A phenylalanine near the N terminus of the target, a probable maltose O-acetyltransferase from Alteromonadales, sits at the heart of this binding site. The starting design, a 72-residue minibinder, pairs its first two strands with two target strands, and side chains from both reach that ring.

Target sequence: MSGISTFCGRVGGQTTPTLTIGDNVDIGWQNAFSVGRTITLEDDVRLAGRVFLAGFPGHPIDCERRAQGQSDDENQIGDIIIKRGAWLGTGVTVLGGVTIGEGAIIGAGSVVTKNIPAFSIAAGNPAKVVKYIKES

Starting binder: MRITIEFPPDSDTSVFVELVRDEDGDDALRMTVIFNGTPSSVVTIDITKDANVEFPGPDLDDDRPLRVRIED

This is the structural model for those sequences.
């Protein structure tokens, strides 16, 4: 882990927000994780600087409930799993409910809204698979 | 080193984590825990490997602790 990172637990739920970080994980500077239910970084994961893992949004979709300061809805909460050996570039954002597959590479500045297959390269907002890494 | 952080449920809790070196040159995690409230509570501790640390929750509520486990 390099530099300072910030981890916040969800307000408003009954669950215990849980962050699990595996062995040999490198987390770059100014990472932020919003832990809704679970965020899991498996072994050998590399996160560059300013990665944001958004497991909860903090506000409900209904604008009147949001104006009243109510918490987000349970169906807005999603687990985030970053599988073994994945590499997330600088400034990547990952939304709740997303699994980044083993050995996947996410291009800098991407916003990942859907699962990314193992051993692939994805980029963009929303991120799309642009290439598969040869697997032997 | 494996790390597990269990946040208090229904609590405005932030954890700031920094990797530091102790006097022997070994890695340690400096954790600053903020339980936001009136007043907010702030605790800072350096944690080495093979540790189980439990912080009382918001308003010193032992039923809603923040738990940190570090293991090899």
């Amino acid at each position: 882990m390099s530099g300072i990172s910030t981890f916040c637990g969800r307000v408003g739920g009954q669950t215990t927000p849980t962050l699990t970080i595996g062995d040999n994980v490198d987390i770059g500077w100014q990472n932020a994780f919003s832990v809704g239910r679970t965020i899991t970084l498996e072994d050998d994961v590399r996160l560059a600087g300013r990665v944001f893992l958004a497991g909860f949004p903090g506000h409900p979709i209904d604008c009147e409930r949001r104006a009243q300061g109510q918490s987000d809805d349970e169906n807005q909460i999603g687990d985030i799993i970053i599988k073994r050996g994945a590499w997330l570039g600088t400034g990547v954002t990952v939304l709740g409910g997303v699994t980044i597959g083993e050995g996947a590479i996410i291009g800098a500045g991407s916003v990942v809204t859907k699962n990314i297959p193992a051993f692939s390269i994805a980029a963009g907002n929303p991120a799309k698979v642009v290439k598969y890494i040869k697997e032997s | 080193m494996r790390i597990t952080i269990e946040f208090p449920p229904d609590s405005d809790t932030s954890v700031f984590v920094e990797l530091v070196r102790d006097e022997d040159g070994d890695d340690a995690l400096r954790m600053t825990v903020i339980f936001n409230g009136t007043p907010s509570s702030v605790v800072t501790i350096d944690i080495t490997k093979d540790a189980n640390v439990e912080f009382p929750g918001p308003d010193l509520d032992d039923d809603r602790p923040l738990r940190v486990r570090i293991e090899d």

All structures and binding effects here are computed predictions rather than measurements. Each variant is built on and compared with the baseline, the best design so far.

Problem. Is the S14→T variant predicted to improve on the baseline?

Solution. Yes, it is an improvement and becomes the baseline. On the binder's second strand, S14 only grazes target F7 and C8, whereas threonine packs against C8. Its extra methyl group and preference for strands may outweigh the loss of a hydrogen bond from binder D10 to the target G12 backbone.

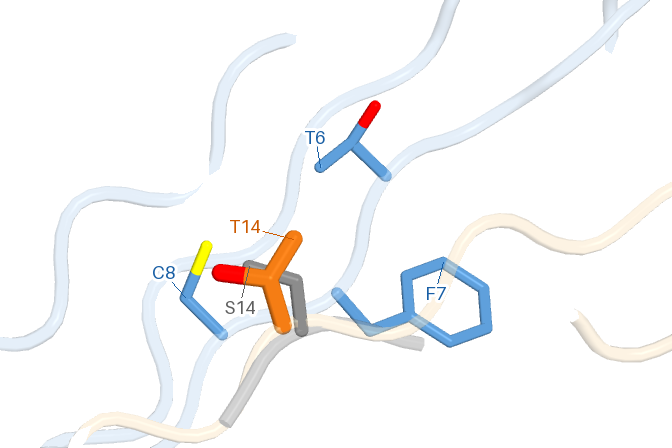
S14→T beside target T6, F7 and C8, with the old side chain gray, the new one orange and target residues blue. Each close-up shows one of several predicted models, with close polar atoms joined by dashes; some don't hold up in repeat predictions, and the text doesn't count them.

Problem. If I3→A were the only difference from the baseline, would predicted binding remain the same?

Solution. No, it would decrease. Both residues make the same backbone hydrogen bond from the first strand to target I21, so the contacts do not explain the loss. Isoleucine may simply hold the strand in shape better.

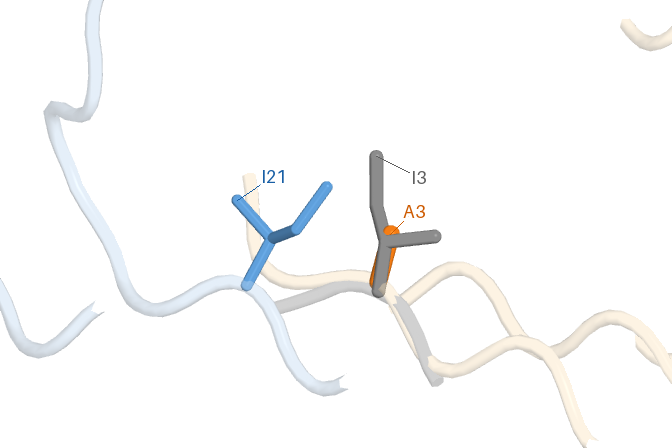
I3→A beside target I21.

Problem. Is the T48→D variant expected to bind worse than the baseline?

Solution. No, it is about equivalent, and T48 stays. Neither residue makes lasting contact with the target from this loop, which is probably why the added charge matters little.

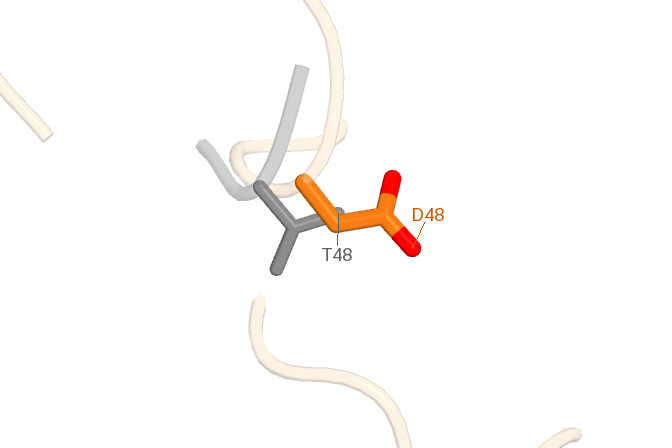
T48→D, with no target residue near enough to show.

Problem. Label L19→R as a gain, a loss or neutral for predicted binding.

Solution. It is a gain, and R19 joins the baseline. Leucine and arginine both rest against target M1 from the second strand, so the contacts leave the reason open. Arginine's long stem may preserve the packing while its charged tip better suits the surrounding water.

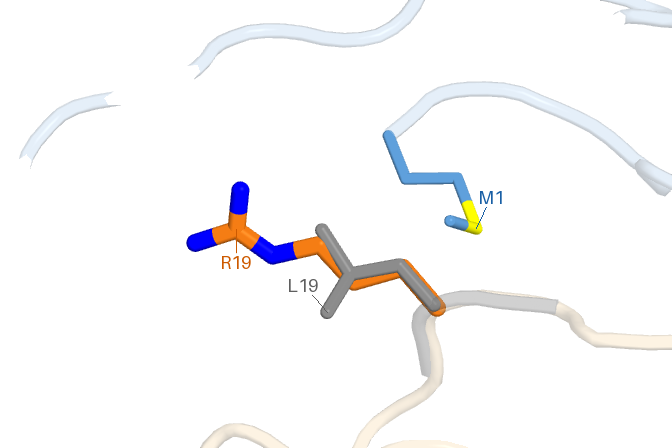
L19→R beside target M1.

Problem. Is V15→L a neutral substitution as far as modeled binding goes?

Solution. No, it is detrimental. Leucine keeps the second strand's backbone hydrogen bond to target F7 and adds packing against it, but binder I5 loses touch with that residue. Binder P9 also loses its backbone bond to target G12, while binder D10 gains bonds to G12 and G13. The larger side chain may be displacing a neighbor from the ring.

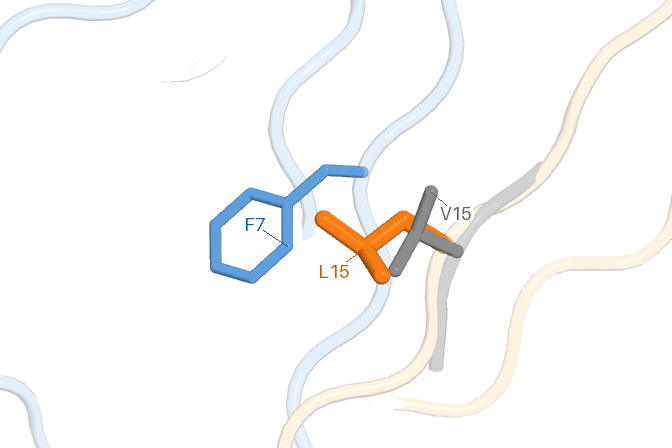
V15→L beside target F7.

Problem. What is the predicted binding verdict on F7→N in the binder?

Solution. It is unfavorable, with far weaker binding expected. Binder F7, on the first strand, nestles among target F7, C8, G9, P17 and V35 and forms a backbone hydrogen bond with P17. With asparagine, the binder cannot be placed reliably on the target. A small polar amide is presumably a poor match for this largely nonpolar pocket.

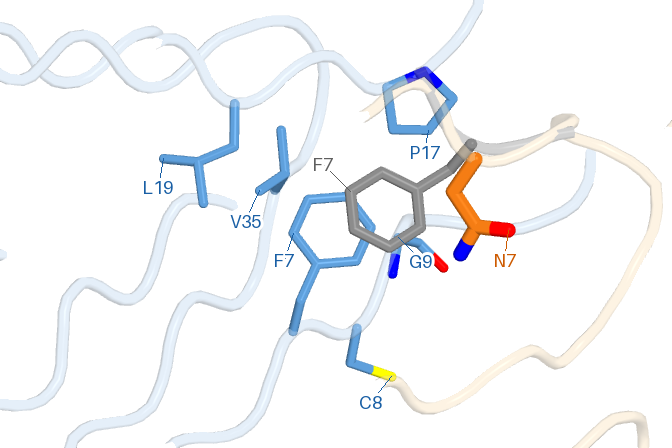
Binder F7→N among target F7, C8, G9, P17, L19 and V35.

Problem. Is the S11→E variant predicted to be an improvement on the baseline?

Solution. No, it is a step backward. This loop position only brushes target V11 before and after, but nearby binder T13 loses its backbone hydrogen bond to target G9. Glutamate may disturb the way the loop leads into the second strand.

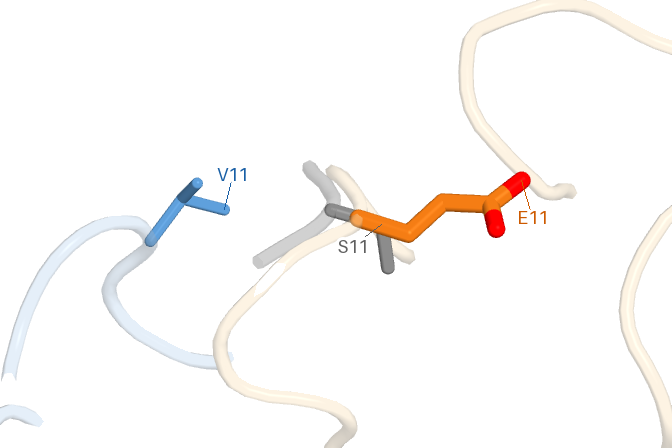
S11→E beside target V11.

Problem. With F7→W as the binder's only change, would computed binding stay the same?

Solution. No, it would fall. Tryptophan keeps all of phenylalanine's contacts and also reaches target L19. The adjoining binder loop gains some contacts but loses the backbone bond from its P9 to target G12. The larger ring may fit only at the cost of local strain.

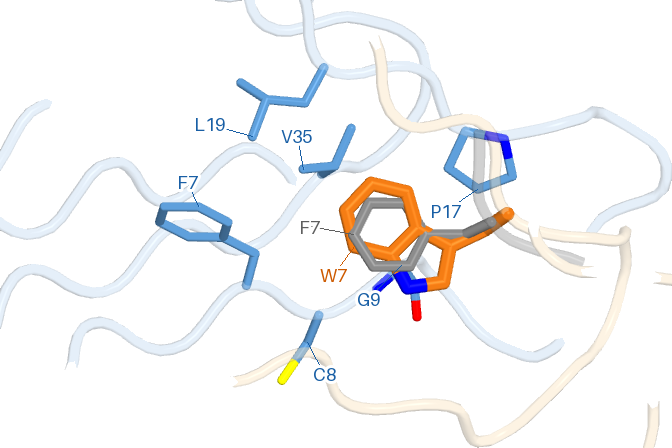
Binder F7→W among target F7, C8, G9, P17, L19 and V35.

Problem. Is the binder's M1→P variant predicted to bind worse than the baseline?

Solution. Yes, it is worse. The backbone of binder M1 forms a hydrogen bond to target D23, whereas proline merely skims target I21, G22 and D23. Proline's ring constrains the backbone, which may prevent that bond.

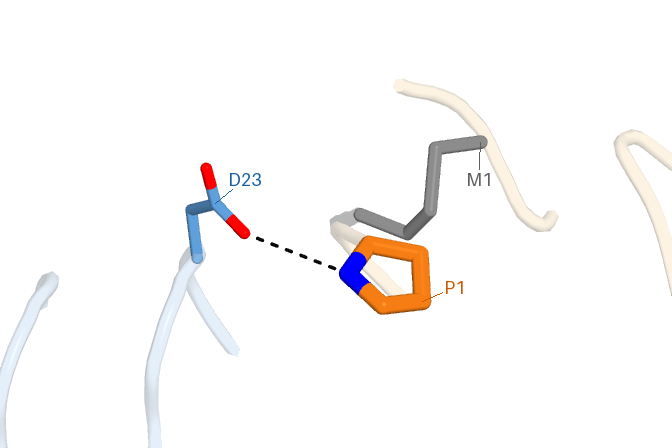
Binder M1→P beside target D23.

Problem. Label the variant combining S11→T and F16→Q as a predicted gain, loss or neutral change.

Solution. It is a gain, and both substitutions enter the baseline. In the loop, T11 lightly touches target G9 and R10 as well as V11. On the second strand, F16 lies against target I4 and T6, while Q16 keeps only I4. Binder D10 replaces P9 in bonding to target G12, and binder D12 meets target V11. Threonine may settle the loop, or glutamine may suit a partly exposed position, but neither can be credited alone.

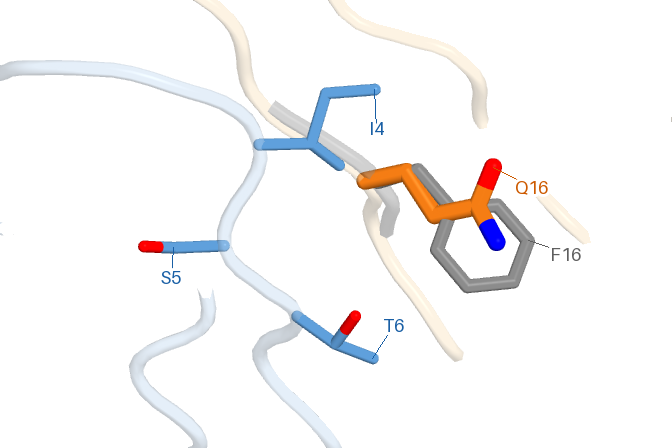
F16→Q beside target I4, S5 and T6.

Problem. Is M1→R in the binder neutral for predicted binding?

Solution. No, it is strongly detrimental. Arginine retains methionine's backbone hydrogen bond to target D23, so the contacts do not account for the drop. Placing a positive charge near an aspartate is evidently no guarantee of a benefit.

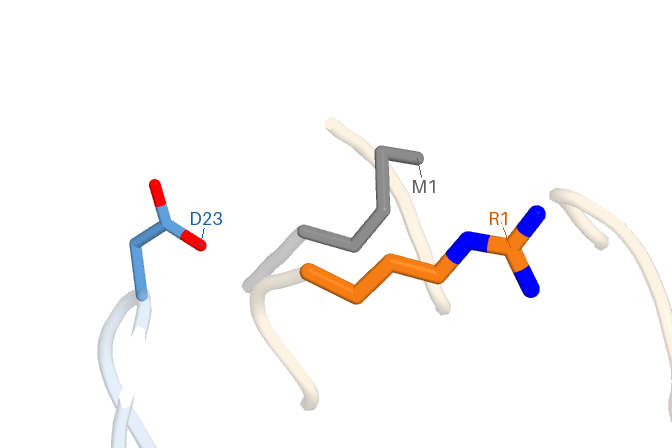
Binder M1→R beside target D23.

Problem. What is the modeled binding verdict on R2→G?

Solution. It is unfavorable, with much weaker binding predicted. On the first strand, R2 lies against target G22 and D23 and forms a salt bridge with target D43. Glycine offers only a backbone hydrogen bond to D23. The binder shifts, and its I5 and D12 lose their packing on target F7 and V11, respectively. Beyond removing side-chain contacts, flexible glycine may loosen the strand.

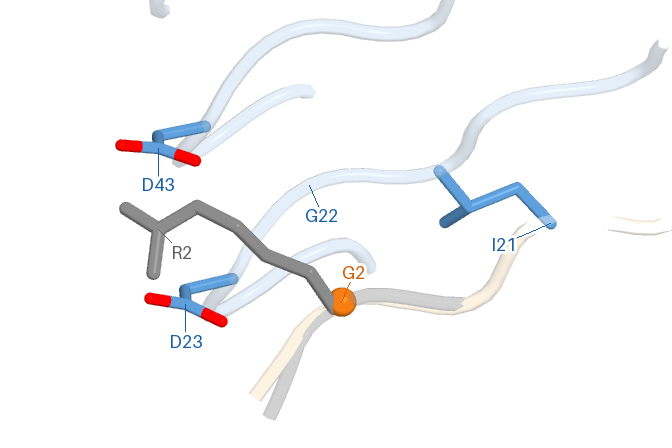
R2→G near target I21, G22, D23 and D43.

Problem. Is V17→I expected to improve on the baseline?

Solution. No, it is roughly equal and is not kept. Both residues pack against target M1 and F7 from the second strand and share a backbone hydrogen bond with target S5. The extra carbon finds no new partner, and binder I5 loses contact with target F7.

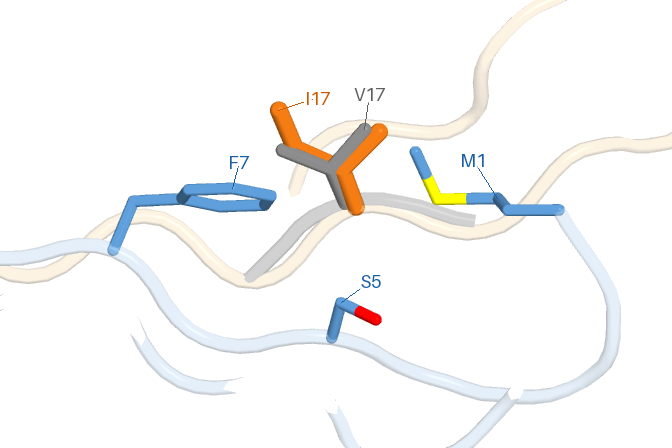
V17→I beside target M1, S5 and F7.

Problem. If L29→A were the only difference, would predicted binding hold steady?

Solution. No, it would drop sharply. Neither residue at this third-strand position touches the target consistently, yet with alanine, binder V17 and R19 both lose their packing against target M1. Leucine probably supports the second strand from behind.

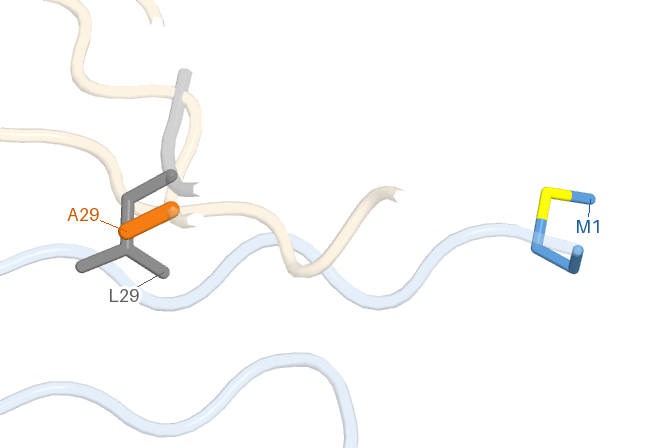
L29→A near target M1.

Problem. Is the V17→A variant computed to bind worse than the baseline?

Solution. No, it is better, and A17 is carried forward. Alanine keeps valine's contacts with target M1, S5 and F7. Binder V15 now packs against target F7, and binder P9 takes over from D10 in bonding to target G12. Binder R2 loses its salt bridge to target D43, and binder D12 leaves target V11. The smaller side chain may let the second strand settle more closely than valine or isoleucine allows.

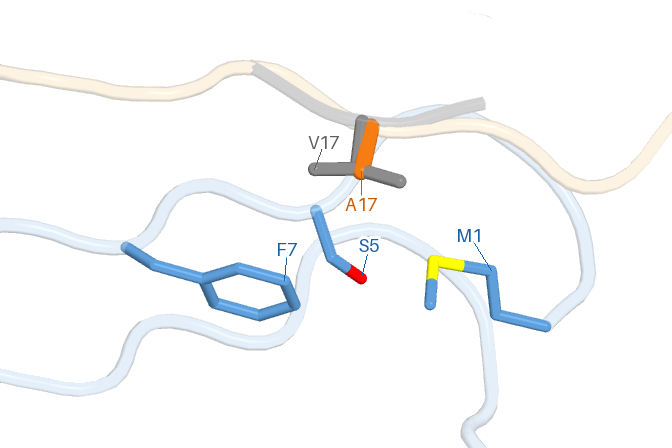
V17→A beside target M1, S5 and F7.

Problem. Label R2→E as a gain, a loss or neutral for modeled binding.

Solution. It is neutral, so R2 stays. In this baseline, arginine contributes just a backbone hydrogen bond to target D23, and glutamate instead leans on target T20. With the salt bridge already absent, reversing the charge seems to cost little.

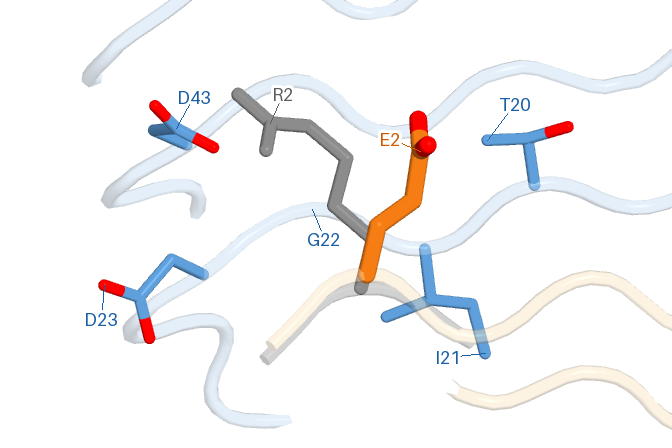
R2→E near target T20, I21, G22, D23 and D43.

Problem. Is R2→N neutral as far as predicted binding goes?

Solution. Yes, it is neutral, and the baseline stands. Asparagine, like arginine, forms a hydrogen bond with target D23, in this case to its backbone. Quite different polar side chains therefore appear acceptable here.

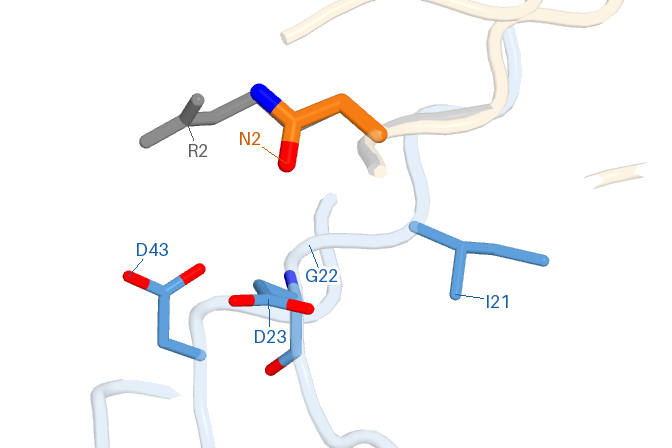
R2→N near target I21, G22, D23 and D43.

The best design carries S11→T, S14→T, F16→Q, V17→A and L19→R. It is predicted to bind far better than the starting design, and its interface is modeled with confidence.

Final binder: MRITIEFPPDTDTTVQAERVRDEDGDDALRMTVIFNGTPSSVVTIDITKDANVEFPGPDLDDDRPLRVRIED

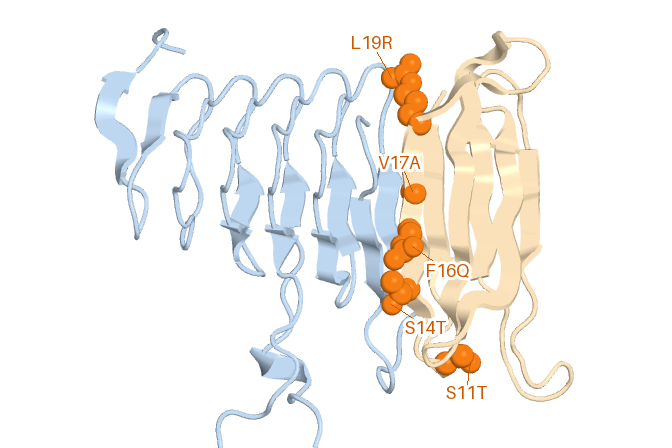
The final complex, with the target pale blue, the binder pale orange and side chains that differ from the start as orange spheres.

The predictions favor a binder that pairs its backbone with two target strands: binder I3, I5 and F7 with target I21, L19 and P17, and binder T13, V15 and A17 with target G9, F7 and S5. Around target F7, fit appears to count for more than bulk. Of the binder residues tried, phenylalanine does best at 7, valine at 15 and alanine at 17.

Elsewhere in the binder, the models favor methionine at 1, isoleucine at 3, threonine at 14, and T11 together with Q16. R19 and L29 both meet target M1 in the final complex, and position 2 accepts arginine, glutamate or asparagine in that setting. The largest predicted penalties come from asparagine at 7, arginine at 1, glycine at 2 and alanine at 29. The predictions also argue against larger side chains at 7 and 15, proline at 1, alanine at 3 and glutamate at 11.